# Mutations in a minibinder against a bacterial pleckstrin homology domain

The target was a bacterial pleckstrin homology domain-containing protein, possibly represented here by a single domain. Its site comprised an exposed β-strand and neighboring strand, helix and loop residues.

Target sequence: MIDFSNGSVFKLSPCDMKDIAPAVAPLLVAGEQFVASFKGVRDFVVFTDKRLIAVNVQGITGKKRDFTSLPYSKVQAFSIETAGTFDLDAELDLWFSGLGKVRLEFRGNADIRQLGQMIATYVL

Starting 91-residue minibinder: SRRNRRVYRKRYGKYTFTLVFDKNWRPLAIFIFSDDGSSFVMNVSKDPRDIPENLKEKNREFLELMKEIAKRGGRMTDEDMERFLEILKRR

This is the structural model for those sequences.
């Protein structure tokens, strides 16, 4: 399970939705749409139009997977900080009521501006 | 939901501020986006009991400033935006 007490550090890069969709699609509700998916070392983070789904891959074989649903409706605030002109890495911090802060770290090939604008749509 | 909302947007330097109020001028949210891709978004309308402790002070300060702006019909000044940035950067 992802540790939310101080956030978790992921080195997230965009990945093909097909890499994780079979595991995540059964969890979606009627009308819920995939938006973007990211892969770290073993874990995935999937953004839908309703929530962030964190996929923690466990075990030697990688067959154990835990899913954590983080609805945008529970986001009190978020911030995106970029690293600078020549380093496009970015940090996304999300503050959830009752859970605390979650930190996601992205490699520079992620379009974090577009993702931030999408999440902002659901803050209200 | 999104109907009858009052949305005020203004650019200040590299920042674009978007303030959202309901039809009765109650503050709902503040969006601060920077040209470099950095951003900060806060829902200021939630029950104070649900606001994370480390955000309660920022939430109160953003609310107070947004209420002042509401009294001016949503007009933001450069001083208002400097005050938002001071609140944002604290700690």
């Amino acid at each position: 399970m992802i540790d939310f007490s101080n956030g978790s550090v992921f080195k997230l890069s965009p990945c093909d939705m097909k890499d994780i969709a079979p595991a995540v699609a059964p969890l979606l509700v009627a009308g819920e749409q995939f938006v973007a998916s990211f892969k770290g070392v073993r874990d995935f983070v999937v953004f839908t139009d309703k929530r962030l789904i964190a996929v923690n891959v466990q075990g030697i074989t990688g067959k154990k997977r835990d899913f954590t649903s983080l609805p945008y409706s529970k986001v009190q605030a978020f911030s995106i900080e970029t690293a600078g002109t020549f380093d496009l890495d970015a940090e996304l911090d999300l503050w959830f009521s009752g859970l605390g802060k979650v930190r996601l770290e992205f490699r520079g090939n992620a379009d974090i501006r577009q993702l931030g604008q999408m999440i902002a749509t659901y803050v209200l | 939901s999104r109907r009858n909302r009052r949305v005020y947007r203004k650019r200040y330097g590299k920042y674009t501020f978007t303030l959202v109020f309901d039809k009765n001028w109650r503050p709902l949210a503040i969006f601060i986006f920077s040209d470099d891709g950095s951003s900060f978004v806060m829902n200021v309308s939630k029950d104070p009991r649900d606001i994370p402790e480390n955000l309660k002070e920022k939430n109160r300060e953003f609310l107070e400033l947004m209420k002042e702006i509401a009294k001016r019909g949503g007009r933001m000044t450069d001083e208002d935006m400097e005050r938002f940035l001071e609140i944002l950067k604290r700690r």

The binder's fourth strand paired with the target's strand through backbone hydrogen bonds, joining binder Ser39, Val41 and Asn43 to target Ile80, Phe78 and Gln76, respectively. All structures and changes in binding were computed from modelled interfaces, not measured. Each step mutated the baseline, the best design up to that point.

## Step 1: Met42→His and Ile51→Arg

Binder Met42, in the fourth strand, lay against target Ala77, and loop residue Ile51 against target Gln76. With histidine and arginine substituted, the design ranked far lower. It could not be placed reliably, possibly because polar groups suited these close contacts poorly.

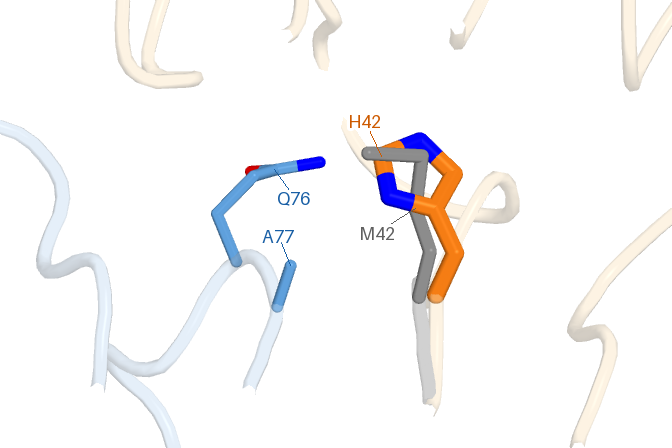
Met42→His overlaid on the baseline pose near target Gln76 and Ala77, with the old side chain gray, the new orange and target residues blue. Throughout, dashed lines are the polar contacts of just the one model drawn; some don't hold up in repeat predictions, and the text doesn't count them.

## Step 2: Phe33→Thr and Pro52→Tyr

Phe33, in the binder's third strand, contacted target Gly116 and Gln117, while loop residue Pro52 met target Gln76 and Trp95. Predicted affinity fell sharply, and no dependable binding geometry emerged. Removing proline's rigid ring may have loosened the loop.

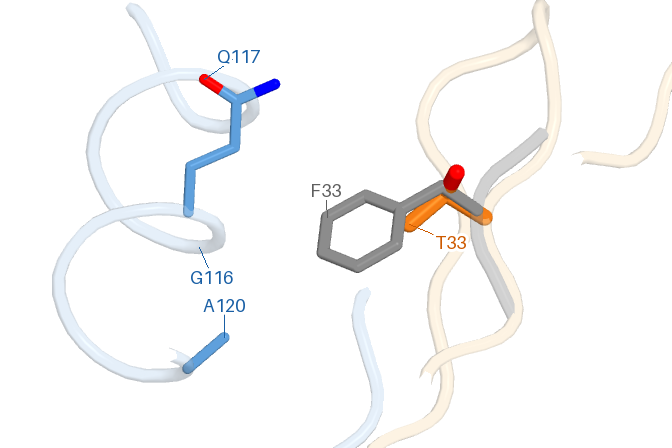
Phe33→Thr overlaid on the baseline pose near target Gly116, Gln117 and Ala120.

## Step 3: Phe33→Ala and Asp35→Lys

Binder Phe33 rested on the target helix at Gly116 and Gln117, and the loop backbone at Asp35 hydrogen-bonded to target Arg113. The variant ranked higher and became the baseline. Ala33 made no persistent contact, Lys35 kept the bond, and binder Val41 reached target Leu124. Less bulk may have let the sheet settle against the helix, although neither mutation was tested alone.

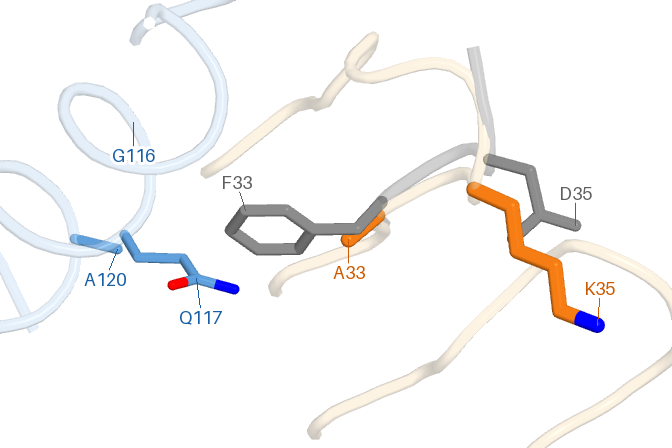
Phe33→Ala and Asp35→Lys with target Gly116, Gln117 and Ala120.

## Step 4: Phe40→Val and Pro52→Trp

Phe40, in the binder's pairing strand, grazed target Phe78 and Ser79; binder Pro52 sat against target Gln76 and Trp95. The pair was computed to be highly unfavorable, leaving the binder's placement uncertain. Tryptophan may have been too large for the space proline occupied.

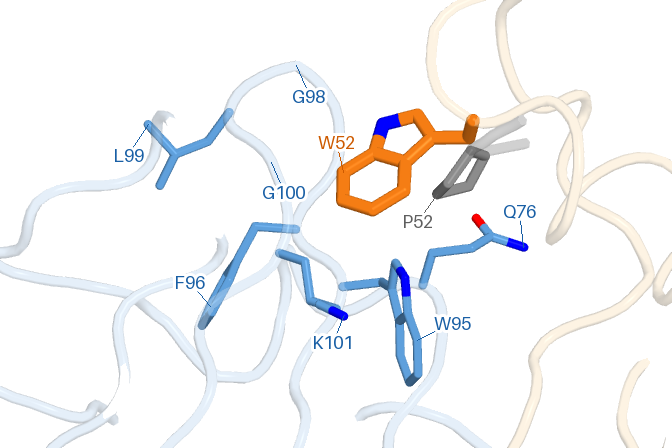
Pro52→Trp with target Gln76, Trp95 and nearby residues through Lys101.

## Step 5: Arg2→Glu and Phe40→Arg

Arg2, near the binder's amino terminus, touched target Leu124 and hydrogen-bonded to its backbone, while binder Phe40 skimmed the target strand. This variant was expected to be a much weaker binder and gave no reliable complex. Glutamate could have been repelled by the target's terminal carboxylate, or arginine poorly accommodated beside the strand.

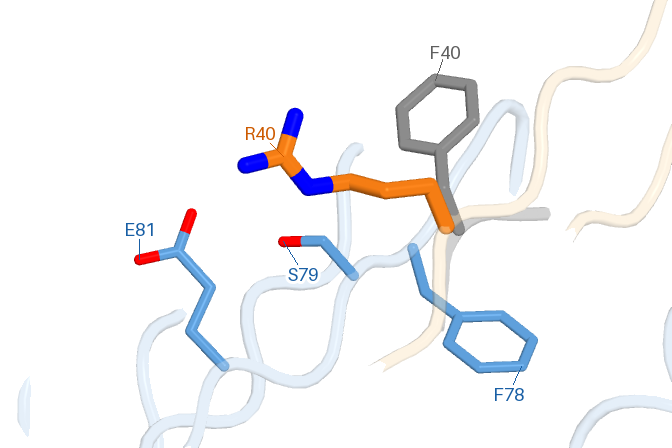
Phe40→Arg overlaid on the baseline pose near target Phe78, Ser79 and Glu81.

## Step 6: Arg2→Tyr and Phe40→Ile

The same binder positions, beside target Leu124 and the target strand, received uncharged residues. Predicted affinity dropped steeply, and the pose was unresolved. Introduced charge thus seemed an incomplete explanation; steps 4 to 6 all removed the Phe40 ring.

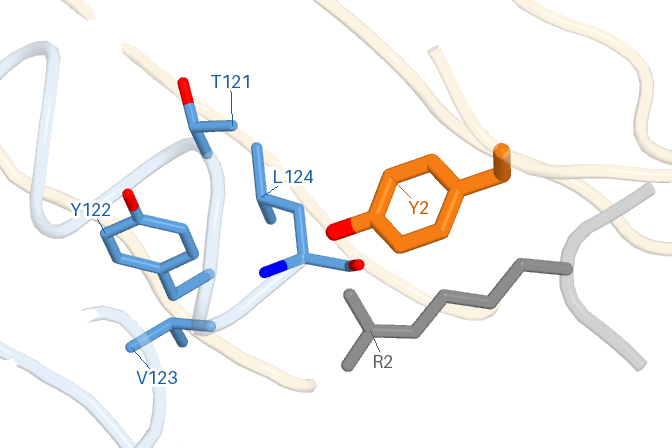
Arg2→Tyr overlaid on the baseline pose near target Thr121 through Leu124.

## Step 7: Asp36→Thr and Ser38→Met

Binder Asp36 and Ser38, where a loop entered the pairing strand, both hydrogen-bonded to target Thr82. Their replacement ranked far lower. Thr36 only brushed target Thr82, as Met38 did Ile80. Contacts gained at target Gln76 and Val123 apparently could not offset the missing bonds and further losses at Arg113, Ala120 and Leu124.

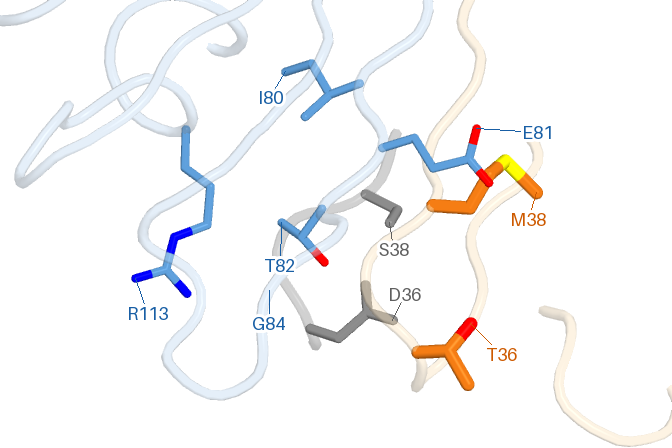
Asp36→Thr and Ser38→Met with target Ile80, Glu81, Thr82 and Arg113.

## Step 8: Asn43→Gly and Leu55→Pro

Binder Asn43 paired with target Gln76, and its side chain bonded to the backbones of target Val75 and Val123. Leu55, in the binder's first helix, leaned on target Trp95. The mutations were computed to be strongly unfavorable. In a different pose, Gly43 lay loosely by target Phe78 and Ser79, and Pro55 had no lasting contact. Glycine plausibly removed an anchor while proline strained the helix.

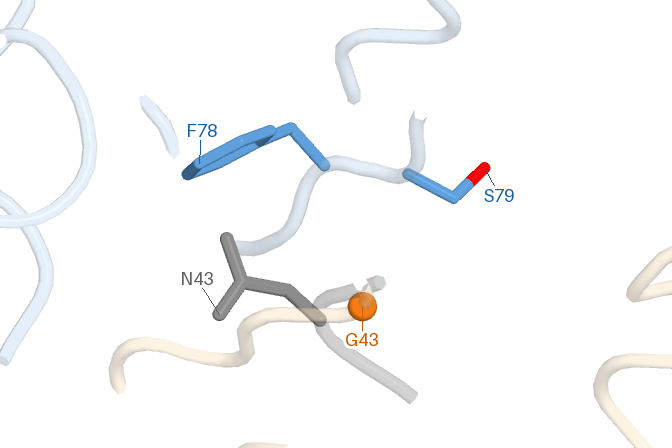
Asn43→Gly near target Phe78 and Ser79, with the baseline overlaid on the new pose.

## Step 9: Asp36→Glu and Leu55→Ala

The binder's Asp36 backbone bonded to target Thr82, and its Leu55 contacted target Trp95. A much weaker binder was predicted. Glu36 only grazed target Thr82 and Arg113, and Ala55 lost steady contact, probably being too short to reach the indole. Binder Asp50 gained target Ser97 and Gly98, but Asn43 lost its bond to target Val123.

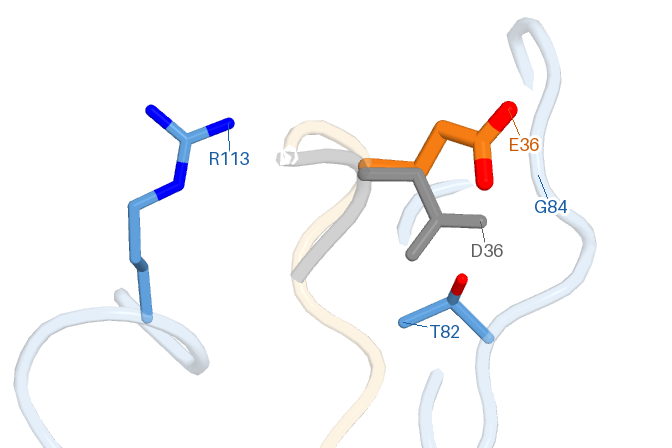
Asp36→Glu with target Thr82, Gly84 and Arg113.

## Step 10: Ser38→Leu and Ser39→Gln

Binder Ser38 hydrogen-bonded to target Thr82, and Ser39 paired with target Ile80. Enlarging both lowered predicted affinity greatly. Leu38 met target Glu81 instead, while Gln39 stayed paired and added target Phe78 and Gly116. Contacts with target Arg113, Ala120 and Leu124 were lost, suggesting that the bulk displaced the binder from the helix.

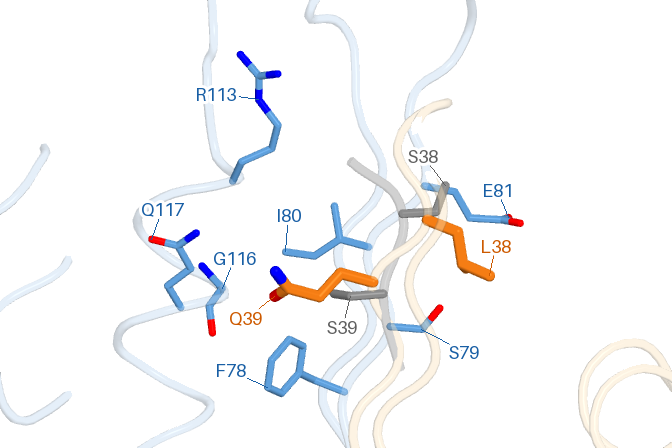
Ser38→Leu and Ser39→Gln with target Phe78, Ile80, Glu81 and Gly116.

## Step 11: Asn43→Ser and Pro52→Leu

Binder Asn43 bonded to target Val75, Gln76 and Val123, and Pro52 adjoined target Gln76 and Trp95. The variant ranked far below the baseline. The pose shifted, pairing Ser43 with target Phe78 and leaving Leu52 without a stable partner. Asparagine's longer amide may have helped hold the strands in register.

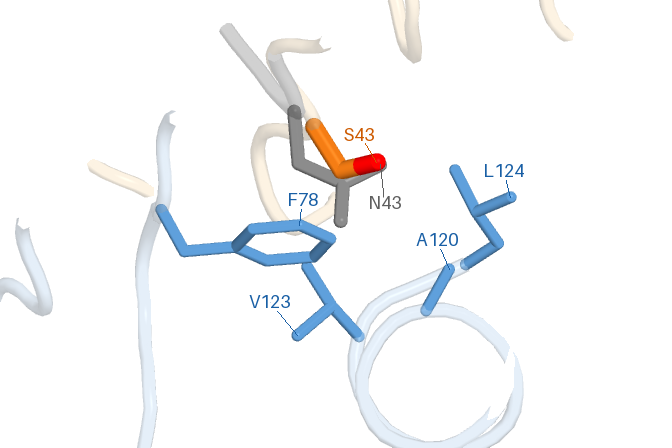
Asn43→Ser near target Phe78, Ala120, Val123 and Leu124, with the baseline overlaid on the new pose.

## Step 12: Ile51→Ser and Pro52→Leu

Both binder loop residues touched target Gln76, and Pro52 also met target Trp95. Changing them was computed to be very unfavorable, with no trustworthy pose. The loop may have lost both nonpolar surface and rigidity.

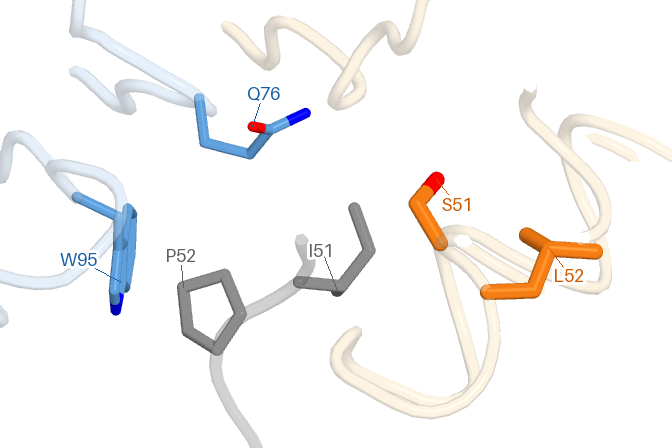
Ile51→Ser and Pro52→Leu overlaid on the baseline pose near target Gln76 and Trp95.

## Step 13: Gly37→Leu and Leu55→Lys

Gly37, opening the binder's pairing strand, lightly contacted target Ile80, Thr82 and Arg113; binder Leu55 rested on target Trp95. Predicted affinity fell heavily, and the complex was poorly defined. Leucine may have crowded the turn, while lysine put charge at a hydrophobic contact.

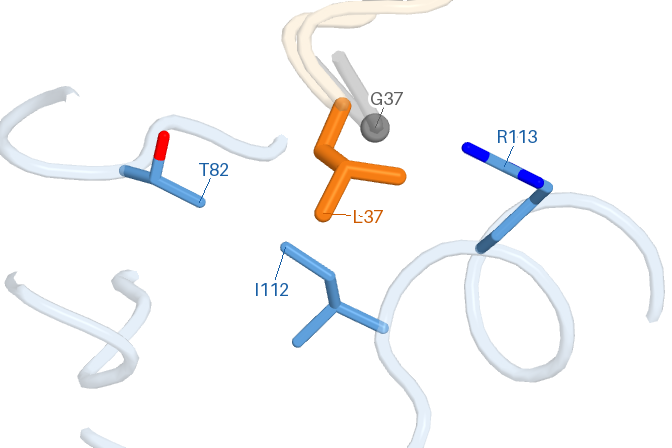
Gly37→Leu with target Thr82, Ile112 and Arg113.

## Step 14: Gly37→Thr and Asp50→Thr

Binder Gly37 made glancing contacts around target Thr82, as loop residue Asp50 did with target Gln76 and Ser97. The double threonine variant ranked much lower and had no reliable placement. Such light contacts did not explain the result, although the turn may depend on glycine's backbone freedom.

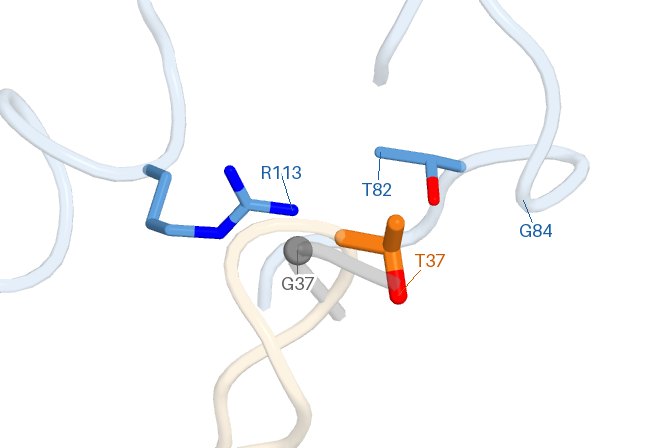
Gly37→Thr overlaid on the baseline pose near target Thr82, Gly84 and Arg113.

## Step 15: Lys35→Asp and Ile51→Leu

The binder's Lys35 backbone bonded to target Arg113, and its Ile51 touched target Gln76. Predicted affinity rose, and both mutations were carried forward. The restored Asp35 had no persistent contact, whereas Leu51 spanned target Gln76 and Trp95. Binder Phe40 engaged target Ser79, and Lys46 reached target Ser73 and Gln76, although some contacts elsewhere lapsed, including a Ser38 bond to target Thr82. Leucine's different branching may have fitted the indole better, but its contribution was not isolated.

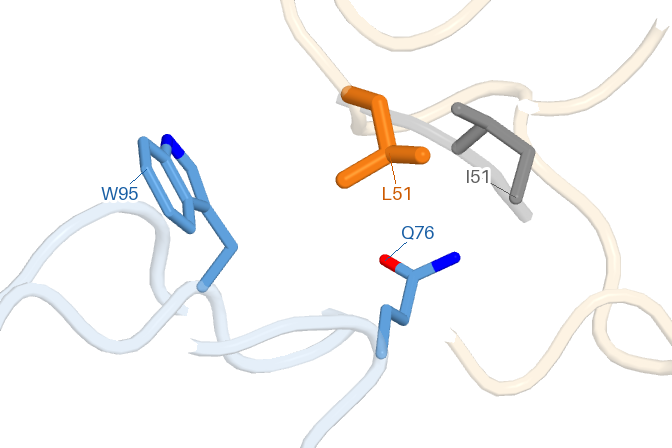
Ile51→Leu with target Gln76 and Trp95.

## Step 16: Phe31→Ile and Val41→Leu

Phe31, in the binder's third strand, covered target Gln117, Ala120 and Leu124, while Val41 paired with and lay against target Phe78. Predicted affinity was essentially unchanged, so the baseline was retained. Ile31 kept only Leu124, while Leu41 added target Ala120, Val123 and Leu124. One position apparently supplied the hydrophobic coverage that the other gave up.

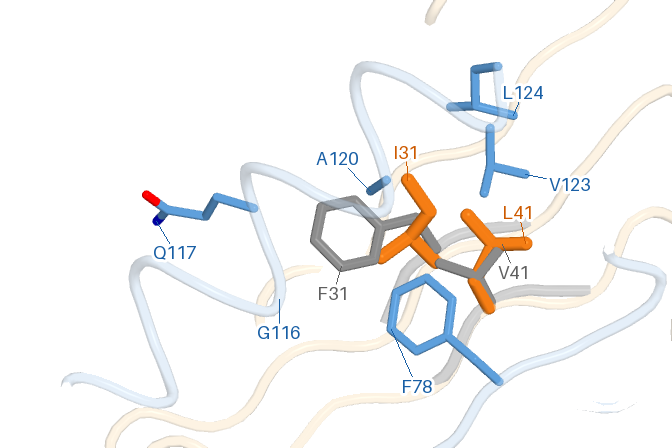
Phe31→Ile and Val41→Leu with target Phe78, Gln117, Ala120, Val123 and Leu124.

## Step 17: Arg2→Val and Ser39→Leu

In this baseline, binder Arg2 had no consistent target contact, and Ser39 paired with target Ile80. The variant was expected to bind far more weakly. Leu39 stayed paired and reached target Phe78 and Gly116, but binder Phe31 lost target Gln117 and Phe40 lost target Ser79. As in step 10, bulk at position 39 may have disturbed neighboring contacts.

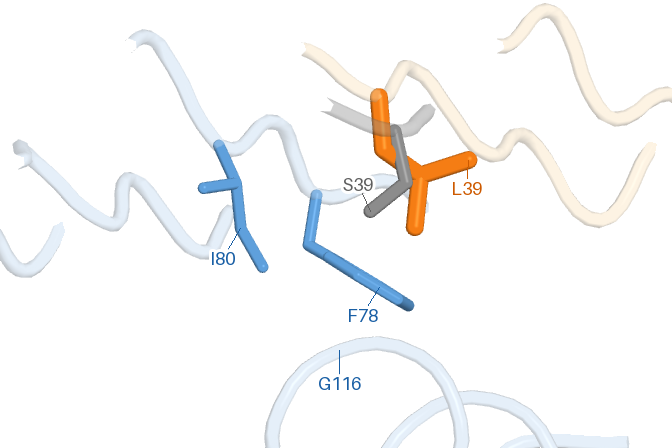
Ser39→Leu with target Phe78, Ile80 and Gly116.

## Step 18: Ser39→Val and Phe40→Leu

Binder Ser39 and Phe40 met target Ile80 and Ser79, respectively. The mutated design ranked lower. Val39 preserved the pairing, but Leu40 only skimmed target Phe78 and Ser79, and binder Phe31 and Lys46 lost packing against target Gln117 and Gln76. Either added bulk or the missing ring could have been responsible.

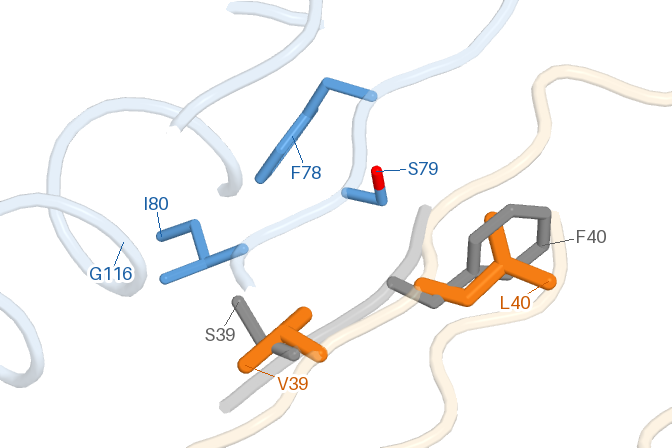
Ser39→Val and Phe40→Leu with target Phe78, Ser79, Ile80 and Gly116.

## The final design: Phe33→Ala and Ile51→Leu

The step 15 variant was the best overall. It differed from the start only by Phe33→Ala and Ile51→Leu, ranked far higher, and had a confidently predicted interface.

Final sequence: SRRNRRVYRKRYGKYTFTLVFDKNWRPLAIFIASDDGSSFVMNVSKDPRDLPENLKEKNREFLELMKEIAKRGGRMTDEDMERFLEILKRR

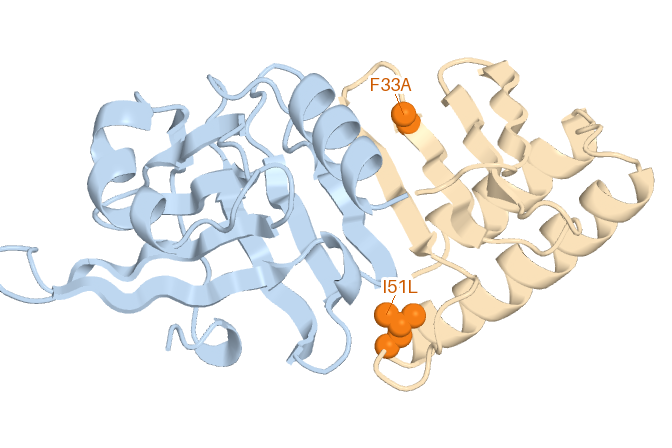
The final complex, with the target pale blue, the binder pale orange and side chains differing from the start as orange spheres.

The predictions favored a binder strand paired with target Gln76, Phe78 and Ile80, carrying a small Ser39, an aromatic Phe40, nonpolar residues at 41 and 42, and the hydrogen-bonding amide of Asn43. Beside it, binder Leu51, Pro52 and Leu55 formed a hydrophobic patch on target Trp95. Facing the target helix, the preferred design combined a small Ala33 with nonpolar coverage from positions 31 and 41, where Phe/Val and Ile/Leu ranked alike.

The predictions disfavored variants that enlarged binder residues 37 to 39, replaced Asp36, Phe40 or Pro52, shortened Asn43, made position 51 polar, or gave up Leu55. Because mutations were made in pairs, these preferences for individual positions remain inferences.